The target is a putative transcriptional regulator from bacteria.

Target sequence: MKDGEPCLLNQNNPSRETLDLIADKWAVLVIFALREGERRFAQLHRDIEGITQKMLIQTLRGMERDGLVERKVYPVIPPKVEYRLSPLGLSLKPLLALISDWSKANLKKVHAARQRYDRARKKDAG

Starting binder sequence: PPTNREIAREYLRLFRRDFAEMGESFQRSVDELEEVIERLTEAEVGTVVPLMRFAYLMMKAGSQ

A model of the two together, with the target as the first chain:
Amino acid sequence: MKDGEPCLLNQNNPSRETLDLIADKWAVLVIFALREGERRFAQLHRDIEGITQKMLIQTLRGMERDGLVERKVYPVIPPKVEYRLSPLGLSLKPLLALISDWSKANLKKVHAARQRYDRARKKDAG
Amino acid sequence: PPTNREIAREYLRLFRRDFAEMGESFQRSVDELEEVIERLTEAEVGTVVPLMRFAYLMMKAGSQ
């Protein structure tokens, strides 16, 4: 427990930069969409419901900049472009799974608290 | 000073120790994470370690 106080309050803290890697829901969905191998842009766009083309372009560029995604251009006509997770990107998959499993196990506490809150509000509303 | 890989291994041990009750799915995910960590370069592990620490601290605090 020698780590400092809540580091998330300091904007220059490396932990905040680390959190940005996984804070974008579109980036998380791209990780899952690429978990089984390479995909073309159109495949990712179809697989990730609700993402716009602009959002997917921006997400993939950011993930490539962060070293999570690798883009490969095949020298054919027309050019074929595929995306895959880098080794670093692949490492995030089991880590996100740990967080997901923990969240699922603790979701009951969240639902119970939500139910207590909702009951109190129903009483007030009549 | 410990290498990034040594630090990552310590977090893997802590995940196993402090969340032993989470069941088989969680433990398989820890095993998969360990496998990936062993394949990464030291620099790549250095990027993952802060995420592991954040996840551990968050889960530890939220499990009270």
């Amino acid at each position: 427990m020698k780590d400092g106080e809540p580091c998330l309050l300091n904007q220059n803290n490396p932990s905040r930069e680390t959190l940005d890697l996984i804070a974008d829901k579109w980036a998380v969905l791209v990780i899952f969409a690429l978990r089984e191998g390479e995909r073309r842009f159109a495949q990712l766009h179809r697989d990730i419901e609700g993402i716009t083309q602009k959002m997917l372009i921006q997400t993939l560029r950011g993930m490539e900049r962060d070293g999570l995604v690798e883009r490969k251009v095949y020298p054919v006509i027309p050019p074929k472009v595929e995306y895959r997770l880098s080794p670093l990107g692949l490492s995030l998959k089991p880590l996100l799974a740990l967080i997901s499993d923990w969240s699922k196990a603790n979701l009951k506490k969240v639902h119970a608290a939500r139910q207590r809150y909702d009951r109190a509000r129903k009483k007030d509303a009549g | 000073p410990p290498t990034n890989r040594e630090i990552a291994r310590e977090y893997l041990r802590l995940f196993r120790r402090d969340f032993a009750e989470m069941g088989e799915s969680f433990q398989r995910s820890v095993d998969e994470l360990e496998e990936v960590i062993e394949r990464l370069t030291e620099a790549e592990v250095g990027t993952v370690v802060p995420l592991m620490r954040f996840a551990y601290l968050m889960m530890k605090a939220g499990s009270q």

All structures and outcomes described here are computed predictions, and none comes from a binding experiment.

The first variant of the binder is F54→W + M59→D, both in its third helix. F54 rests on target L8 and L19, while M59 lies against target W102 and forms a backbone hydrogen bond with it. The variant ranks lower than the start and has no reliable docked position. A carboxylate is probably a poor substitute for methionine beside a tryptophan ring, although the extra bulk at 54 could also contribute.

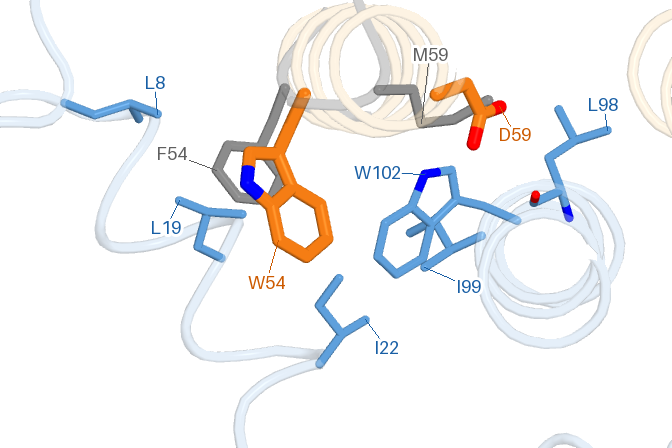
F54→W + M59→D near target L8, L19, I99 and W102, with old side chains in gray, new ones in orange and target residues in blue. Here and below, any dashes link polar atoms that lie close in one sampled model; some don't hold up in repeat predictions, and the text doesn't count them.

Next comes L33→T + V48→I. L33, in the second helix, sits against target P94, and V48, in the third, only grazes target L88 and S91. This pair ranks far lower, and the model cannot place the binder with confidence. Threonine is shorter, more polar and less suited to a helix than leucine, so it may weaken both the contact and the helix behind it.

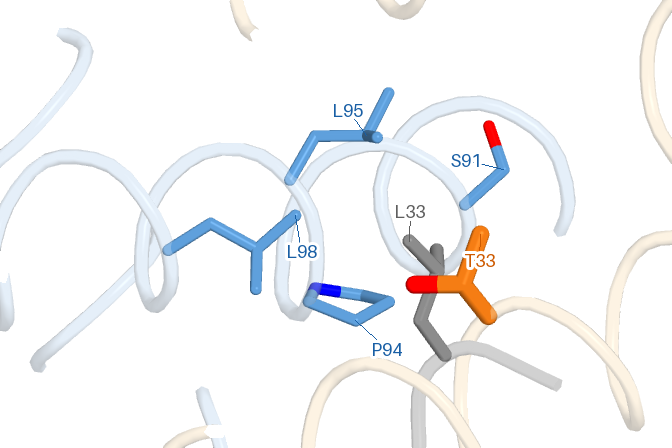
L33→T beside target S91, P94, L95 and L98.

In M22→Y + E32→M, the loop residue M22 starts out against target W102 and A105, while E32 in the second helix forms a salt bridge with target K93 and touches P94. The ranking falls steeply, and no dependable pose emerges. Methionine cannot keep the salt bridge, and a rigid tyrosine ring may fit badly where a flexible chain lay.

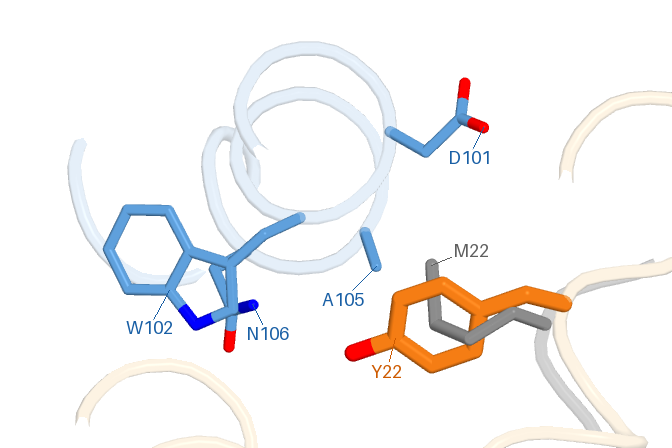
M22→Y with target D101, W102, A105 and N106.

Y11→W + V30→I changes a first-helix residue with no lasting target contact and a second-helix residue that touches target L98. The ranking is essentially unchanged. W11 also stays off the target and I30 still meets L98, though binder F19 loses its contact with target W102. Both mutations conserve the chemistry, which likely explains the tolerance.

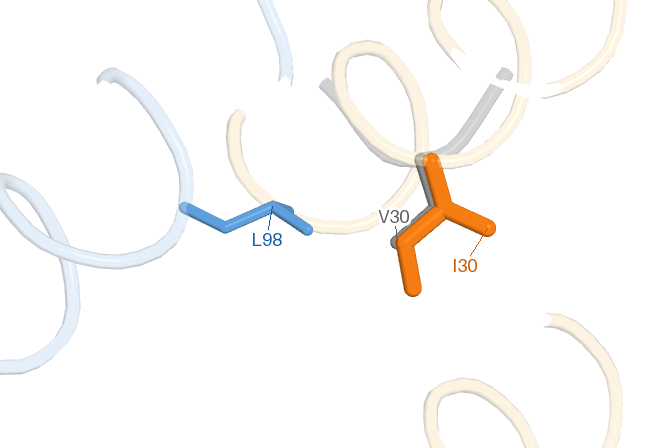
V30→I next to target L98.

F15→L + F54→G removes two aromatic rings, one from the first helix against target L98 and one from the third against target L8 and L19. It ranks far higher and becomes the current lead. L15 only brushes L98, and the binder shifts so that G54 lies near target D24, K25 and V28. Binder L40 and E44 now reach target L88, and V48 reaches L92, while the V30 and L33 contacts and the E32 salt bridge disappear. Since neither new residue makes much contact, the gain plausibly comes from letting the binder settle differently, but the two mutations cannot be separated.

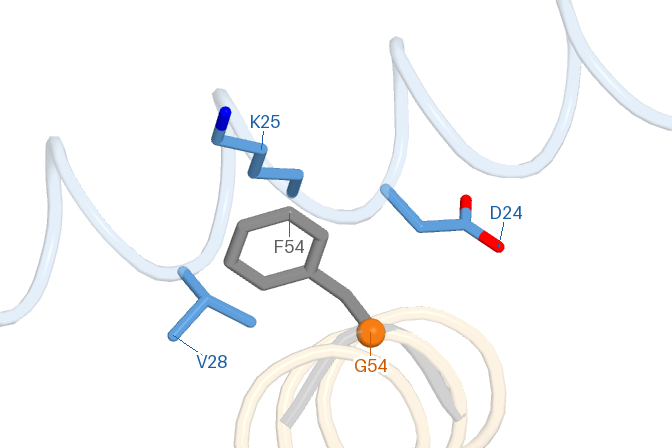
F54→G near target D24, K25 and V28, with the old binder superimposed on the new pose.

On that background, P50→N + R53→E alters two third-helix residues facing target D24, which P50 skims and R53 holds in a salt bridge. The result ranks far lower. The binder moves again: N50 and E53 hydrogen bond to target S15, N50 touches T18, and several contacts of the starting design return at the expense of those with target A27, L88 and L92. Placing a negative charge opposite D24 may push the helix away.

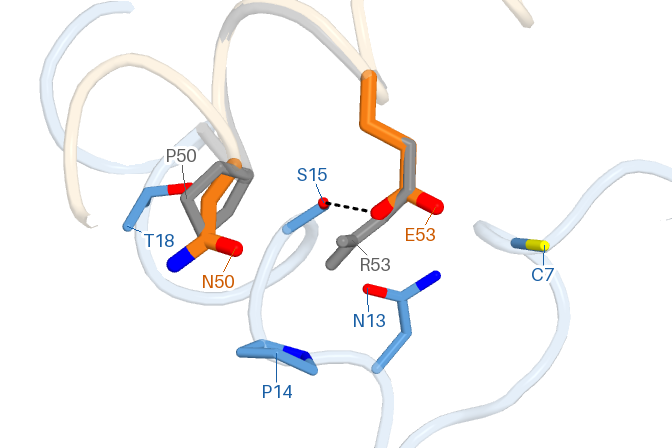
P50→N + R53→E near target N13, P14, S15 and T18, with the old binder superimposed on the new pose.

S25→L + F26→K targets the beginning of the second helix. S25 hydrogen bonds to target D101, and F26 lies against L98 and D101, with its backbone also bonding to D101. This variant ranks well below the current lead, with no trustworthy pose. The polarity looks inverted, since leucine offers the aspartate no side-chain hydrogen bond and lysine brings a charge to a leucine surface.

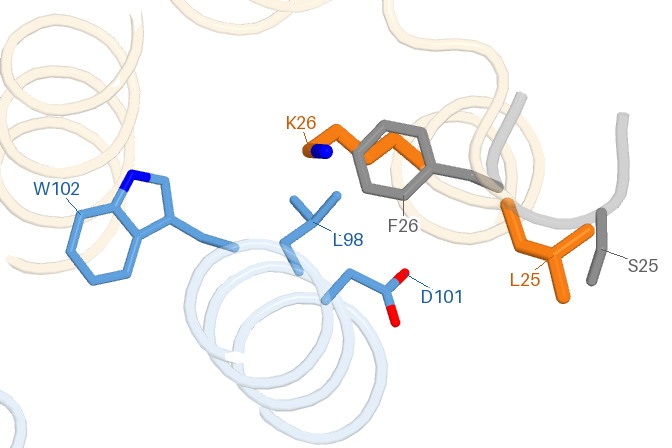
S25→L + F26→K beside target L98, D101 and W102.

The next variant is V30→L + L51→Y. V30 is now only in glancing contact with target L98, while L51, in the third helix, sits among target A27, V28, I31 and L68. It ranks higher, and both mutations are carried forward in the current lead. L30 packs against L98, and Y51 keeps all the leucine's partners while adding target L92. Binder A55 also gains target L95, although the R53 salt bridge is lost. The larger side chains seem to fill hydrophobic space that their predecessors left open.

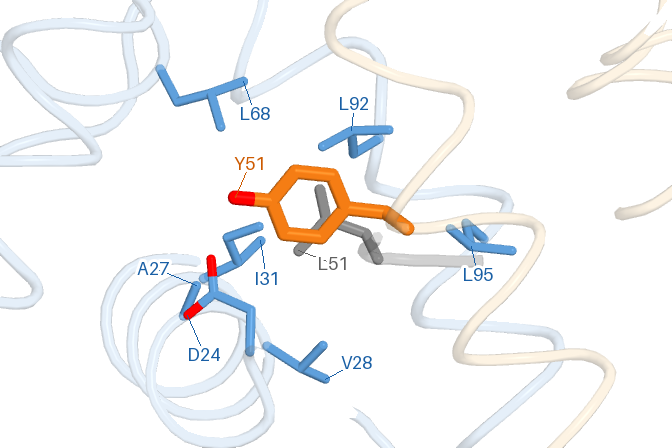
L51→Y among target A27, V28, I31, L68 and L92.

L30→S + V36→I changes two second-helix residues, which touch target L98 and S91 respectively. The variant ranks about level, so the current lead stays. S30 scarcely reaches L98, while I36 keeps S91 and adds P94. Either these effects cancel or position 30 matters little, which would suggest that Y51 supplied most of the previous gain.

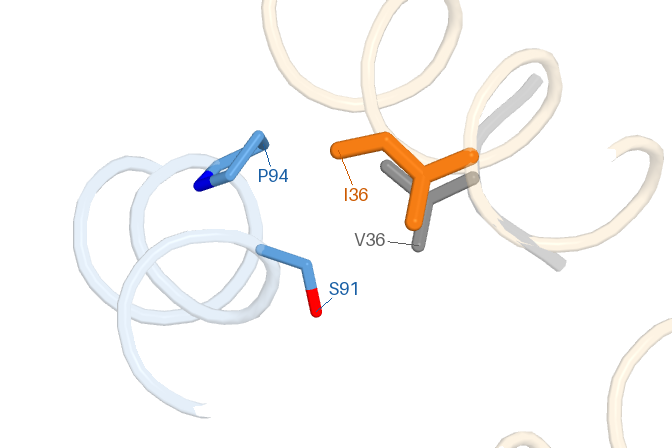
V36→I against target S91 and P94.

With A55→R + M59→D, the third helix changes where A55 meets target L95 and I99 and where M59 meets W102. It ranks far lower, and its placement is uncertain. Both charges would face a nonpolar surface with little to compensate for shedding their water, and arginine probably needs more room than the alanine site offers.

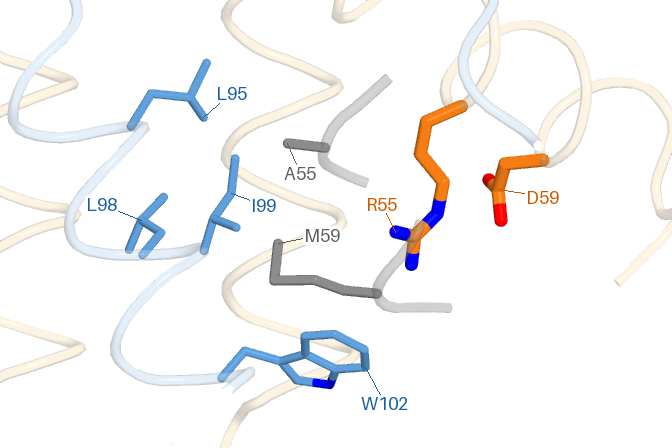
A55→R + M59→D near target L95, I99 and W102, with the variant superimposed on the earlier pose.

V48→K + M59→E replaces the valine that now lies on target L92 and the methionine on W102. Here too the ranking is much lower and no convincing pose is found. Every variant with an acid at 59 has lost ground, consistent with a need for hydrophobic contact there, although each also carried a second mutation.

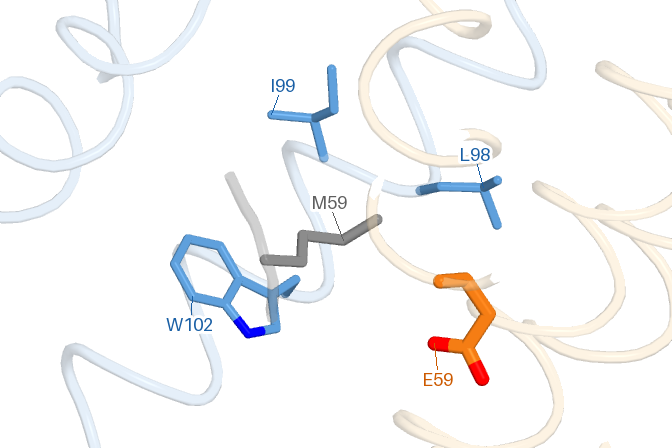
M59→E near target L98, I99 and W102, with the variant superimposed on the earlier pose.

S25→Y + M59→W puts aromatic rings in place of the serine bonded to target D101 and the methionine against W102. It ranks far lower. W59 packs on target L98 and W102 and hydrogen bonds to the L98 backbone, but Y25 makes no stable contact. Binder F26 loses its backbone bond to D101, and M22 leaves D101 and A105. The new contacts apparently do not make up for the disruption around D101, which either ring could cause.

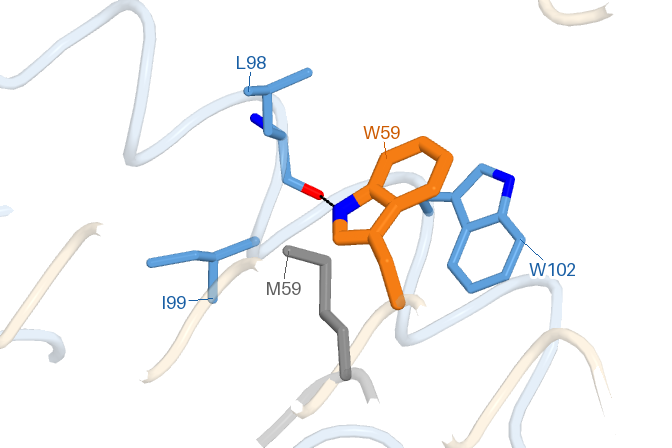
M59→W beside target L98, I99 and W102.

In L40→E + Y51→Q, the loop leucine on target L88 changes along with the tyrosine lodged among target A27, V28, I31, L68 and L92. The variant drops far below the current lead and cannot be docked with confidence. Both mutations bring polar groups to largely nonpolar sites, a likely cause of the drop.

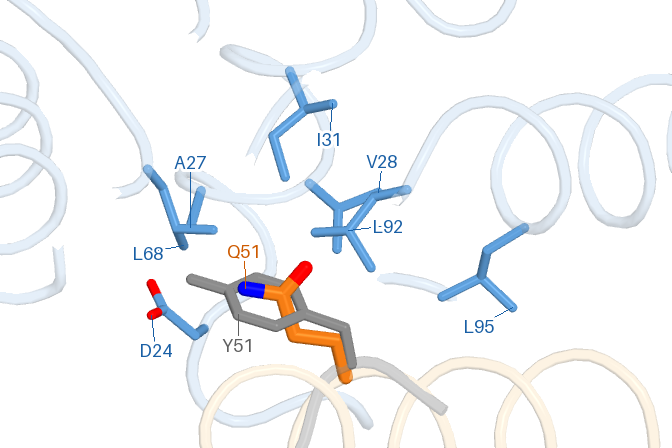
Y51→Q near target A27, V28, I31, L68 and L92, with the variant superimposed on the earlier pose.

L15→R + Y51→H pairs a change at the same tyrosine with one at the leucine that just brushes target L98. The ranking is again far lower, without a settled pose. Histidine retains a ring, but a smaller and more polar one that may suit the pocket poorly. Arginine could also disturb the binder's own packing.

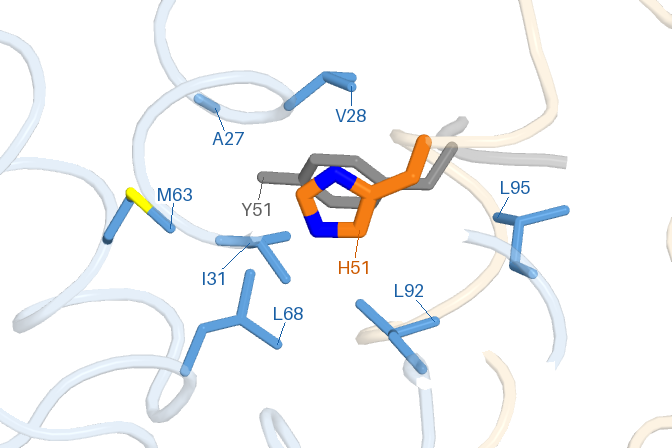
Y51→H near target A27, V28, I31, L68 and L92, with the variant superimposed on the earlier pose.

M22→S + Y51→S shortens both the methionine against target D101, W102 and A105 and the tyrosine in its pocket. This ranks much lower, and the predicted arrangement is unreliable. Serines would leave both patches largely uncovered, so the loss may come from either end of the interface.

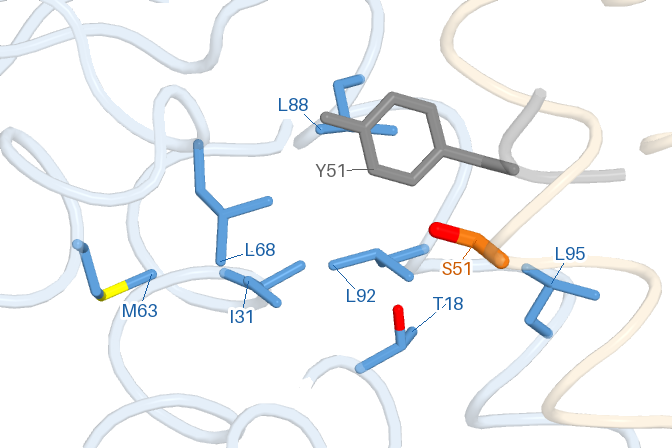
Y51→S with target I31, M63, L68, L88, L92 and L95.

L40→M + S63→Y changes the loop contact with target L88 and the serine near the binder's C-terminus that hydrogen bonds to target W102. The variant ranks lower. M40 only skims target L88, S91 and L92, and Y63 packs against W102 without the hydrogen bond. Binder R53 regains its salt bridge, but Y51 loses target V28 and L92. Looser seating of the loop and of Y51 may outweigh the gains.

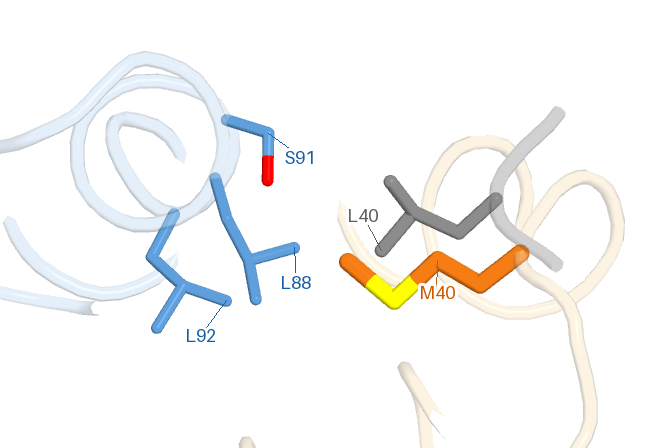
L40→M near target L88, S91 and L92.

Y51→V + M59→Y takes the ring out of the pocket around target A27 and L68 and puts one where methionine meets W102. It ranks far lower. The binder shifts, leaving V51 on target T18 and L95, while Y59 packs on L98 and W102 and hydrogen bonds to their backbones. Binder F19 loses W102, and M22 loses D101 and A105. Valine may be too short to hold the pocket, although bulky rings at 59 have now twice coincided with M22 losing those contacts.

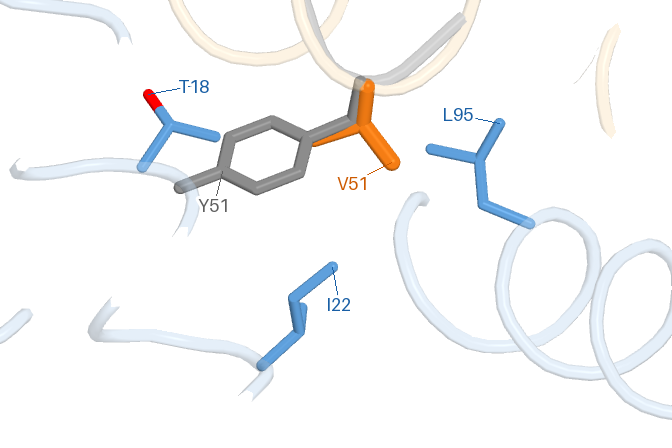
Y51→V near target T18, I22 and L95, with the old binder superimposed on the new pose.

T47→V + G54→F changes two third-helix residues: T47 touches target L68 and L88, and G54 hardly reaches target I22. This variant ranks higher and takes over as the current lead. V47 keeps both leucines and adds target D66, F54 lies across target D24, K25 and V28, and the R53 salt bridge with D24 returns, while binder M58 leaves target T18, L19 and I22. Exchanging a hydroxyl for a methyl should suit the leucines. The restored phenylalanine meets a different surface from the one it started on, so its value probably depends on the pose, though neither mutation is tested alone.

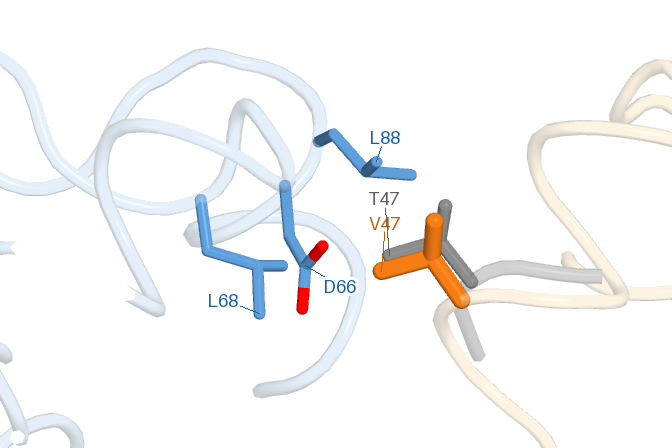
T47→V against target D66, L68 and L88.

That last variant is the best overall. It carries F15→L + V30→L + T47→V + L51→Y, ranks far higher than the start and has a confidently predicted interface.

Final binder sequence: PPTNREIAREYLRLLRRDFAEMGESFQRSLDELEEVIERLTEAEVGVVVPYMRFAYLMMKAGSQ

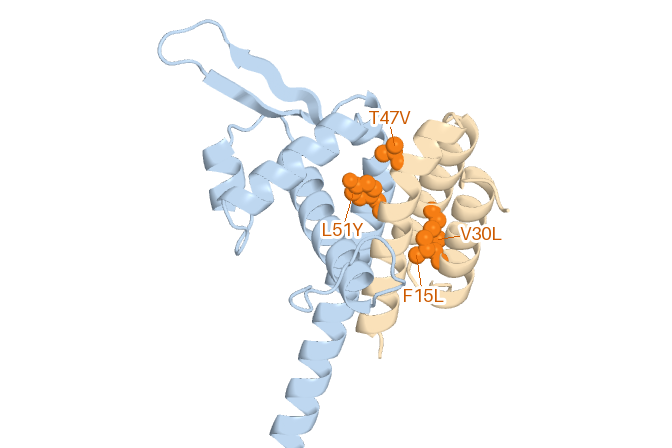
The final complex, with the target in pale blue, the binder in pale orange and the side chains that differ from the start as orange spheres.

For this target, the predictions favor a mostly hydrophobic binder face with a few polar anchors. They favor a large side chain at binder position 51, with tyrosine the best of those tried, in the pocket formed by target A27, V28, I31, L68 and L92. Around it, binder L40, V47 and V48 cover target L68, L88 and L92, a small A55 fits against L95 and I99, and F54 covers D24, K25 and V28. At the other end, binder F26 lies on target L98, F19 on W102, and flexible methionines at 22, 58 and 59 spread over I99, D101, W102 and A105. The favored polar contacts run from binder S25 and the F26 backbone to target D101, from S63 to W102, and from R53 to D24, although that salt bridge comes and goes. Binder positions 11, 30 and 36 appear more forgiving.

Because the mutations come in pairs, the warnings for individual positions are inferences. The predictions disfavor charges on the binder's hydrophobic face, an acid opposite target D24, small or strongly polar residues at 51, and bulky replacements at 25 or 59, even where these add contacts of their own.